Student: The target is phosphoheptose isomerase from a Phycisphaerae bacterium.

Target sequence: MTALIKNVQLALGNGHMILTCGNGGSAAEALHLSEELIGRYRSSRAPLKSICLCADTTALTCIANDFGFDHIYSRQVEALASKGDQLIVLSTSGNSPNILRALEVARARGAGTIGLLGADGGKARALCDLSIVVSGVDGAAVQEIHQMIIHILCESLEPA

Starting minibinder: GFKVTYKGITYDEENLDDDEREEVLELALKAISELLFPDLDPERFFDIEKFLELLKEAGATIEIDDKDGNEFVLEASN

A model of the two together, with the target as the first chain:
Amino acid sequence: MTALIKNVQLALGNGHMILTCGNGGSAAEALHLSEELIGRYRSSRAPLKSICLCADTTALTCIANDFGFDHIYSRQVEALASKGDQLIVLSTSGNSPNILRALEVARARGAGTIGLLGADGGKARALCDLSIVVSGVDGAAVQEIHQMIIHILCESLEPA
Amino acid sequence: GFKVTYKGITYDEENLDDDEREEVLELALKAISELLFPDLDPERFFDIEKFLELLKEAGATIEIDDKDGNEFVLEASN
């Protein structure tokens, strides 16, 4: 059994990268998670290896124009992810095609997959090595709960 | 109330007295800590207890699955 923190700690401890992505409000949460790793959460610890696939708007528009919106994250995963990396997706539906494509490519490249999901987890649930599905509430509340999980993860990475 | 399923066993708050209810809450906190946040000192991270209370207030359900088929389910209602 693999916990969220263990997966992230193992990847970072072995020199691997945490890739993040999401859509809309979940893209903002993905950006926040990656910046907490590269920057800091509380202490002035050494930076942790992370990149958010939502951050480069020129890559997003280029890929959407030339290859389709479904591929905006998966093409970046194809270029950037290596075996042992972890892709963390945030999706309130679990059914966004660009999220599903990213998960498929991450798995094909030997990266681990973690989903912070809503609703019934959608199709993304089956593509995740670890899924955390929040249901019974609307999408805004799902995102609030996902933000709390992000902060607990960041707190766990702080030095004792 | 809430209902916790962990390692195949379901605990339902509605069928418990106050002492049993406290034991189930401790089990839920322990299960969440083991699945999501292992090695966290509960006294350093009161956020887990606040997380459980917010789930209960919202009436949210959280399901945690890994690729080995292990799962934790917390079903909350107010």

Tutor: Every structure and binding effect here is a model's prediction, presumably a reasonable guess, but never a measurement.

Student: The first mutation is E63Q. Binder strand residue E63 has a salt bridge with target R125 and a backbone hydrogen bond with V133. What happens?

Tutor: Predicted affinity is essentially unchanged, so the parent stays. Q63 keeps the backbone bond and loses the salt bridge, suggesting that this charge adds little.

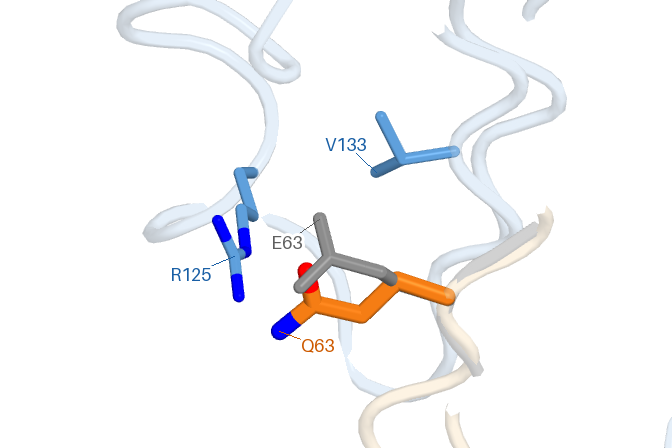
E63Q beside target R125 and V133, with the old side chain gray, the new one orange and target residues blue. Dashes in these pictures mark polar contacts in a single prediction; only those that persist from model to model count as bonds in the text.

Student: What about L35W? In the binder's first helix, L35 rests against target M1 and makes a backbone hydrogen bond with L4.

Tutor: It ties with the parent in silico and is not kept. W35 still meets M1, but the L4 bond goes, as does the one from binder L36 to target I5. The larger ring apparently brings no net benefit.

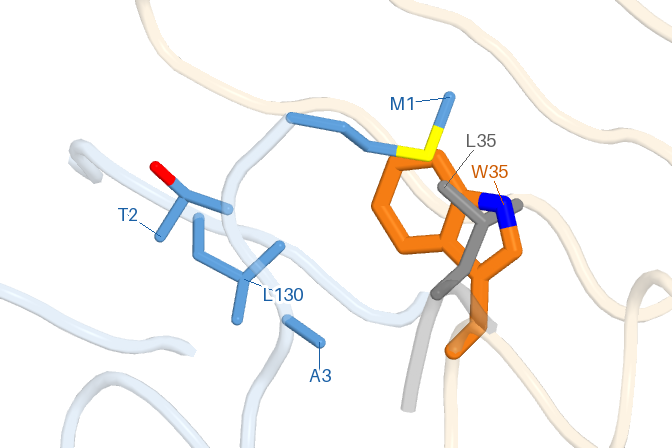
L35W with target M1, T2, A3 and L130.

Student: And L40V, at a binder loop residue lying against target S156?

Tutor: The computed effect is neutral, and we keep leucine. V40 only grazes target I5 and S156, and binder P38 loses contact with I5. The S156 contact seems dispensable.

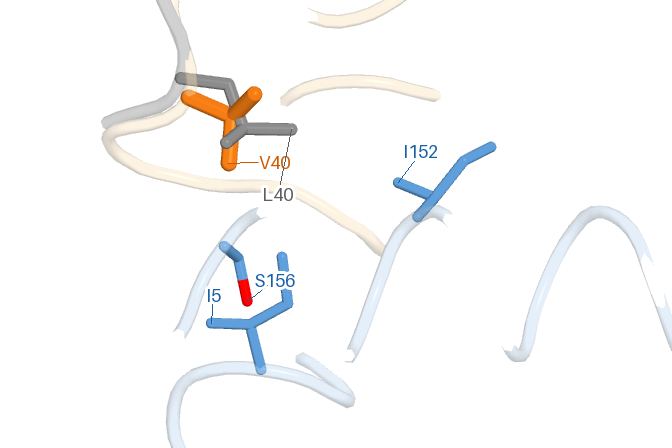
L40V near target I5, I152 and S156.

Student: D47L is in the binder's second helix, where the aspartate hardly reaches target M148 and I152. How does it fare?

Tutor: Predicted affinity increases greatly, and this becomes the parent. L47 nestles against target M148, I152 and E155. Binder L40 gains I152 and E155, while F37 trades I5 for I149. Leucine probably covers a greasy helix face that suits a charged aspartate poorly, and it removes a negative charge near E155.

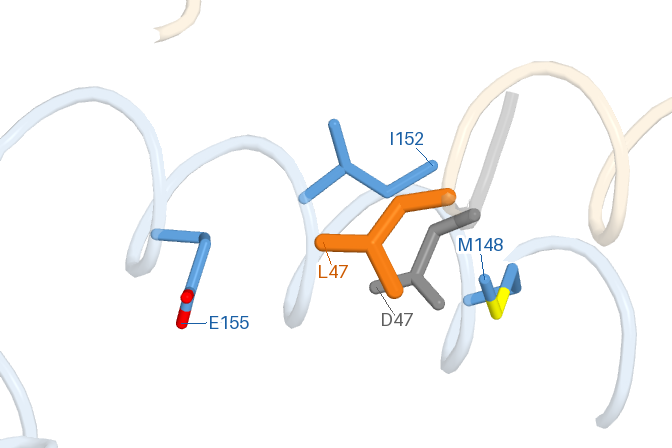
D47L against target M148, I152 and E155.

Student: D66, in the binder's interface strand, hydrogen-bonds to the backbone of target T2. What does D66N do?

Tutor: Predicted affinity holds level, so the parent stands. N66 exchanges that bond for contact with target L130, apparently an even trade.

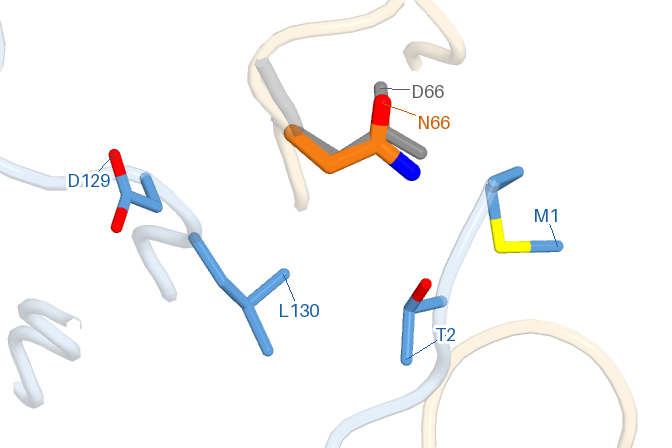
D66N among target M1, T2, D129 and L130.

Student: Next is I62Y/I64H. Both of these strand isoleucines sit against target I132.

Tutor: The pair underperforms badly in silico and is dropped. Y62 keeps I132 and bonds to the target's M1 backbone, while H64 moves to L130. Binder L35 and L36 lose their backbone bonds to L4 and I5, and new ones form with T2. Larger, more polar rings may fit this hydrophobic patch poorly, though neither mutation can be singled out.

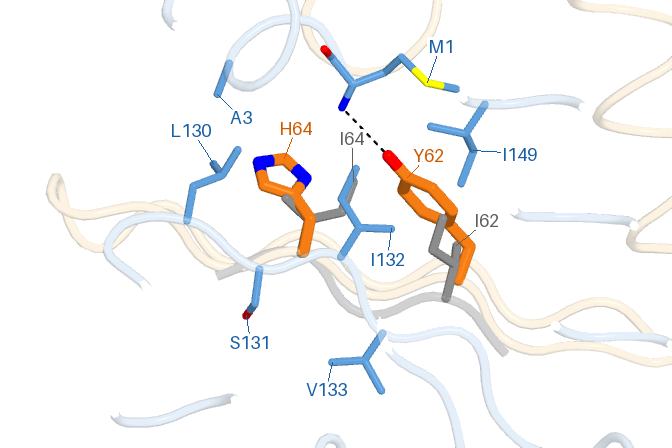
I62Y/I64H with nearby target residues, including M1, L130 and I132.

Student: How about L35A/L47Y? L35 contacts target M1 and L4, and L47 covers M148, I152 and E155.

Tutor: That is computed to be strongly unfavorable, so both leucines stay. A35 only brushes the target's first residues, and Y47 keeps M148 and I152 but swaps E155 for H151. Binder L36 loses L4 and I5, and F37 shifts from I149 to I5. Lost packing at 35 or extra bulk at 47 could be responsible.

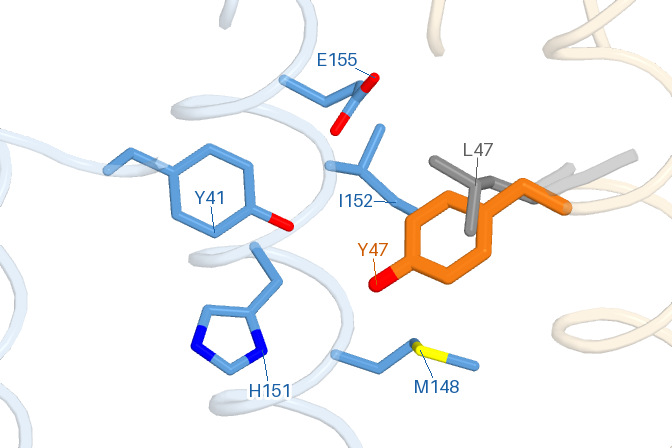
L47Y with target Y41, M148, H151, I152 and E155.

Student: Now E63T. The glutamate still has its salt bridge to target R125 and its backbone bond to V133.

Tutor: This outperforms the parent in silico and replaces it. T63 retains only the backbone bond, and binder D66 lets go of target T2, so the contacts don't explain the gain. Glutamine also gave up the salt bridge, without benefit. Perhaps threonine's beta-branched shape, which favors strands, steadies the pairing.

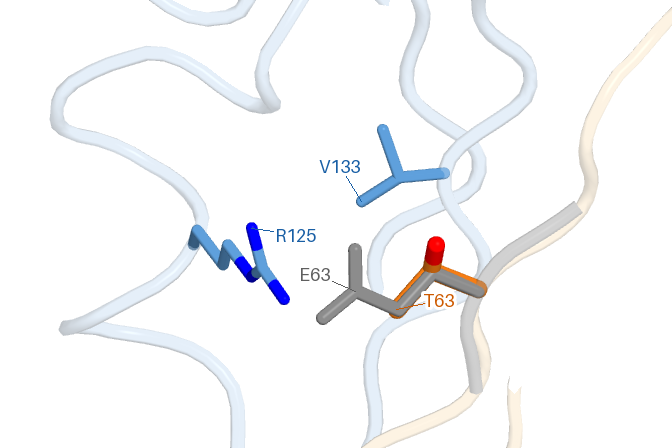
E63T beside target R125 and V133.

Student: What of R44N/I62K? Binder helix residue R44 forms a salt bridge with target E155, close to the like-charged R42, and I62 leans on target I132.

Tutor: Predicted affinity decreases sharply, and the parent is retained. The model finds no reliable placement for this binder, so new contacts can't be read. Putting lysine against a hydrophobic residue is plausibly costly, but losing the salt bridge may matter too.

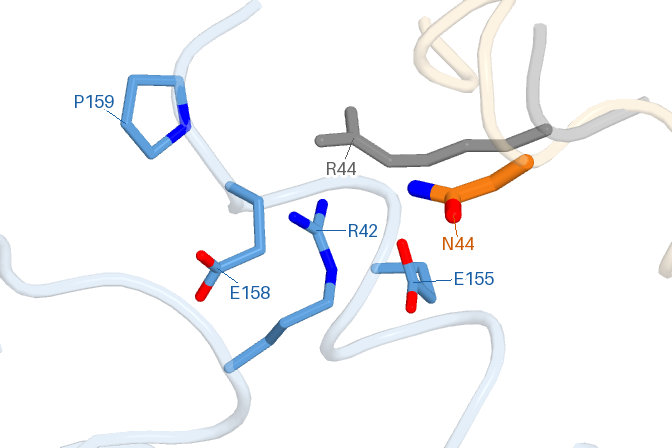
R44N, overlaid on the parent's pose, near target R42, E155, E158 and P159.

Student: L55, in the binder's second helix, presses on target I145. What follows from L55A?

Tutor: A large decrease in predicted affinity, so it is discarded. A55 scarcely reaches I145, and binder F37, I48 and L54 lose target I149, I152 and M148, respectively. Despite small gains elsewhere, leucine's length seems necessary to seat the binder along this target helix.

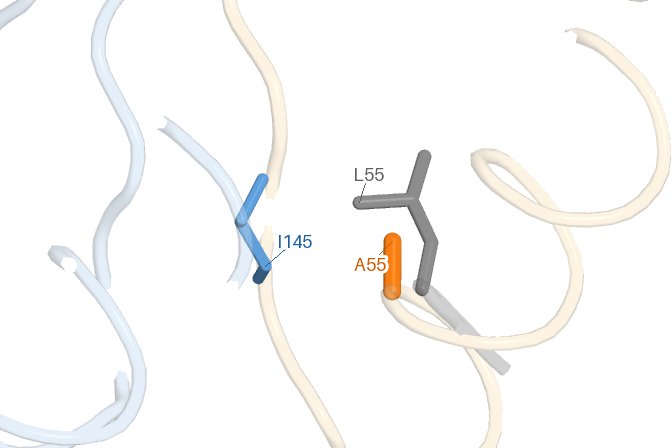
L55A opposite target I145.

Student: Then comes D65E/N70E. Binder D65 has a salt bridge to target R125 and hydrogen bonds to S131, including a backbone pairing. N70, on the next strand, just skims target M1.

Tutor: Together they are computed to be favorable, giving a new parent. E65 keeps the salt bridge and backbone pairing but drops the additional bond to S131. E70 lies against M1 and hydrogen-bonds to its backbone. Glutamate's longer reach may help, though the credit belongs to the pair.

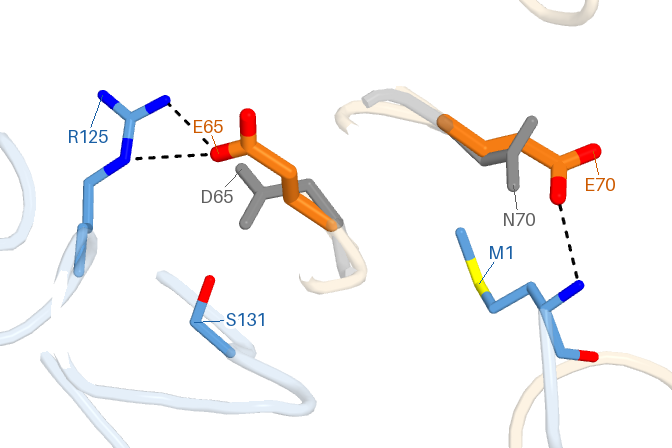
D65E/N70E with target M1, R125 and S131.

Student: Binder I64 now touches both M1 and I132 of the target. What does I64V change?

Tutor: It underperforms by a wide margin in silico, and isoleucine stays. V64 keeps I132 but loses M1, although binder Y6 picks that up. Binder L35 and L36 also lose their contacts with target L4, and L40 loses I152. The missing carbon probably loosens packing that positions the target's N-terminus.

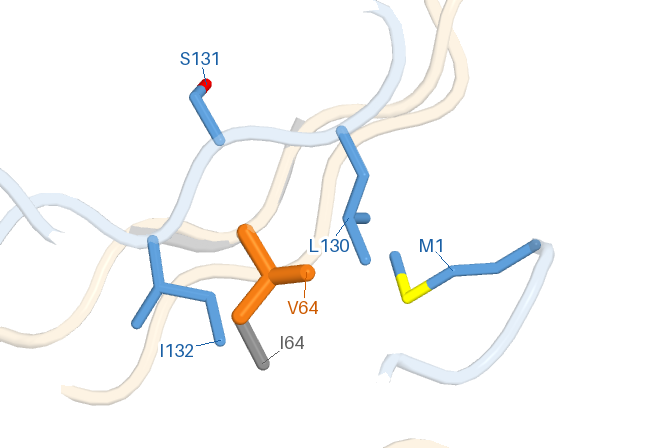
I64V with target M1, L130, S131 and I132.

Student: And P38E/K67D, both in binder loops? P38 sits against target A3, I5 and K6, while K67 contacts D129 and pairs with its backbone.

Tutor: Predicted affinity decreases steeply, so neither is adopted. E38 makes only glancing contact, and D67 keeps the backbone bond but sets a negative charge beside target D129. Binder F37 also leaves I149 and L153. Charge repulsion and the loss of proline's snug, rigid ring are both plausible causes.

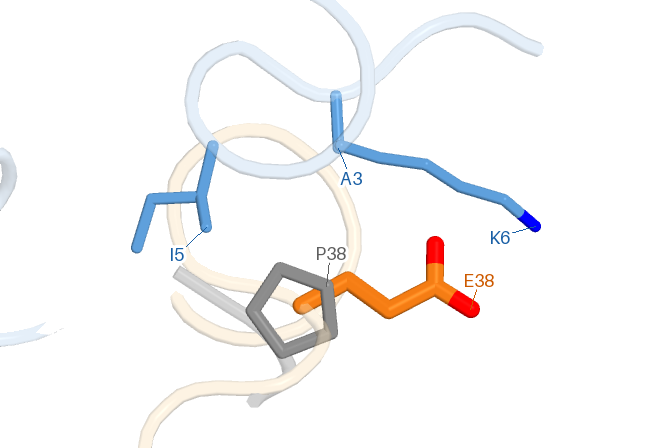
P38E near target A3, I5 and K6.

Student: What about L55Y/E65A? L55 meets target I145, and E65 has the R125 salt bridge and S131 backbone bond.

Tutor: The combination is computed to be highly unfavorable and is set aside. No trustworthy bound arrangement emerges. Tyrosine might crowd I145, and alanine cannot form the salt bridge, but their effects can't be separated.

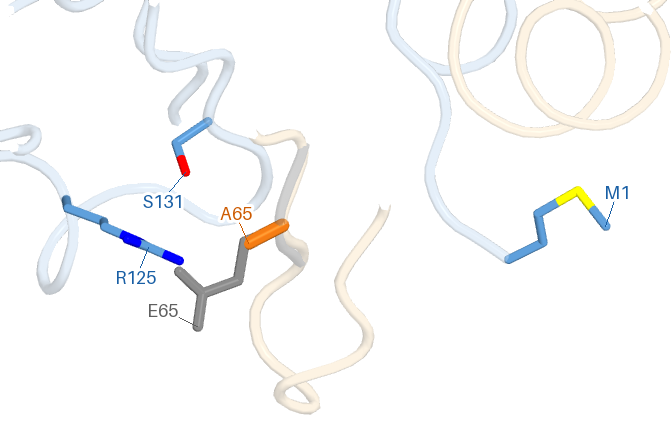
E65A with target M1, R125 and S131.

Student: Consider L36Y/F51W. Binder L36 touches target L4 and I132 and bonds to the I5 backbone. F51, in the second helix, lies among target I145, M148, I149 and I152.

Tutor: In silico it underperforms severely, leaving the parent in place. The docking is too uncertain to assign contacts. Both mutations enlarge residues already surrounded by hydrophobic neighbors, so crowding at either site is a reasonable guess.

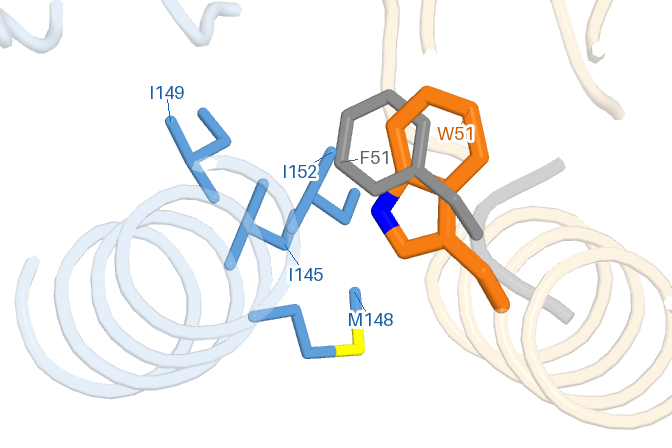
F51W among target I145, M148, I149 and I152.

Student: And L35I/A60S? Binder L35 has its backbone bond to target L4, and strand residue A60 touches V137.

Tutor: Predicted affinity decreases substantially, and the pair is rejected. I35 touches M1 but loses the L4 bond, while S60 keeps V137 and adds a bond to the target's S135 backbone. Binder L36 loses L4 and I5, and F37 loses I149. L35W lost the same backbone bonds without a predicted penalty, so the packing losses or serine's polarity may matter more.

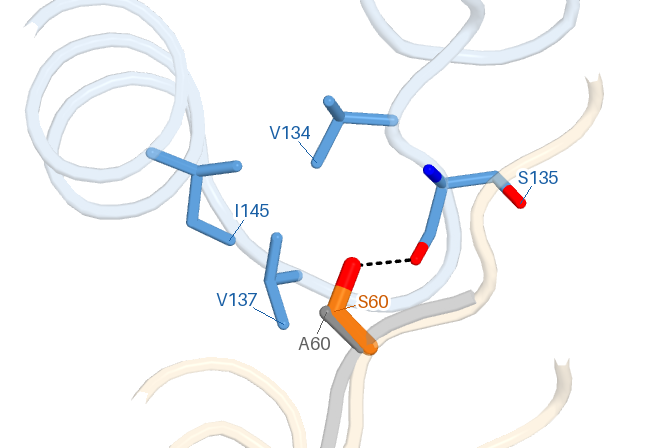
A60S with target V134, S135, V137 and I145.

Student: Which design comes out best overall?

Tutor: The one carrying D47L/E63T/D65E/N70E. It far outperforms the starting binder in silico, with a confidently modelled interface.

Final sequence: GFKVTYKGITYDEENLDDDEREEVLELALKAISELLFPDLDPERFFLIEKFLELLKEAGATITIEDKDGEEFVLEASN

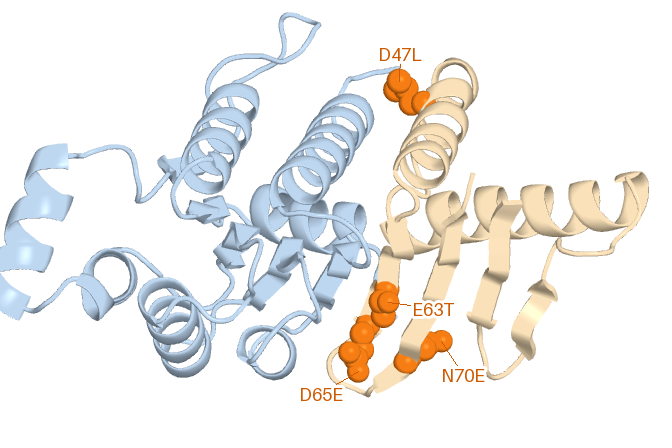
The final complex, with the target pale blue, the binder pale orange and side chains that differ from the start as orange spheres.

Student: So what does this target want from a binder?

Tutor: The predictions favor hydrophobic coverage of the target helix bearing I145, M148, I149 and I152. Binder F37, L47, F51 and L55 supply much of it, with the clearest evidence for leucine over aspartate at 47 and over alanine at 55.

They also favor a binder strand whose backbone pairs with target S131, V133 and S135. Along it, I62 and I64 cover I132, and threonine does best of the residues tried at 63. Glutamates at 65 and 70, favored as a pair, reach target R125 and M1, while binder L35, L36 and P38 hold the target's N-terminal stretch.

The models argue against shortening L55 or I64. Less certainly, since those mutations came in pairs, they discourage bulkier rings at 36, 47, 51 and 55, polar or charged residues against I132, and an acid beside target D129. Extra hydrogen bonds do not guarantee higher predicted affinity, and well-fitted hydrophobic packing appears to count for more.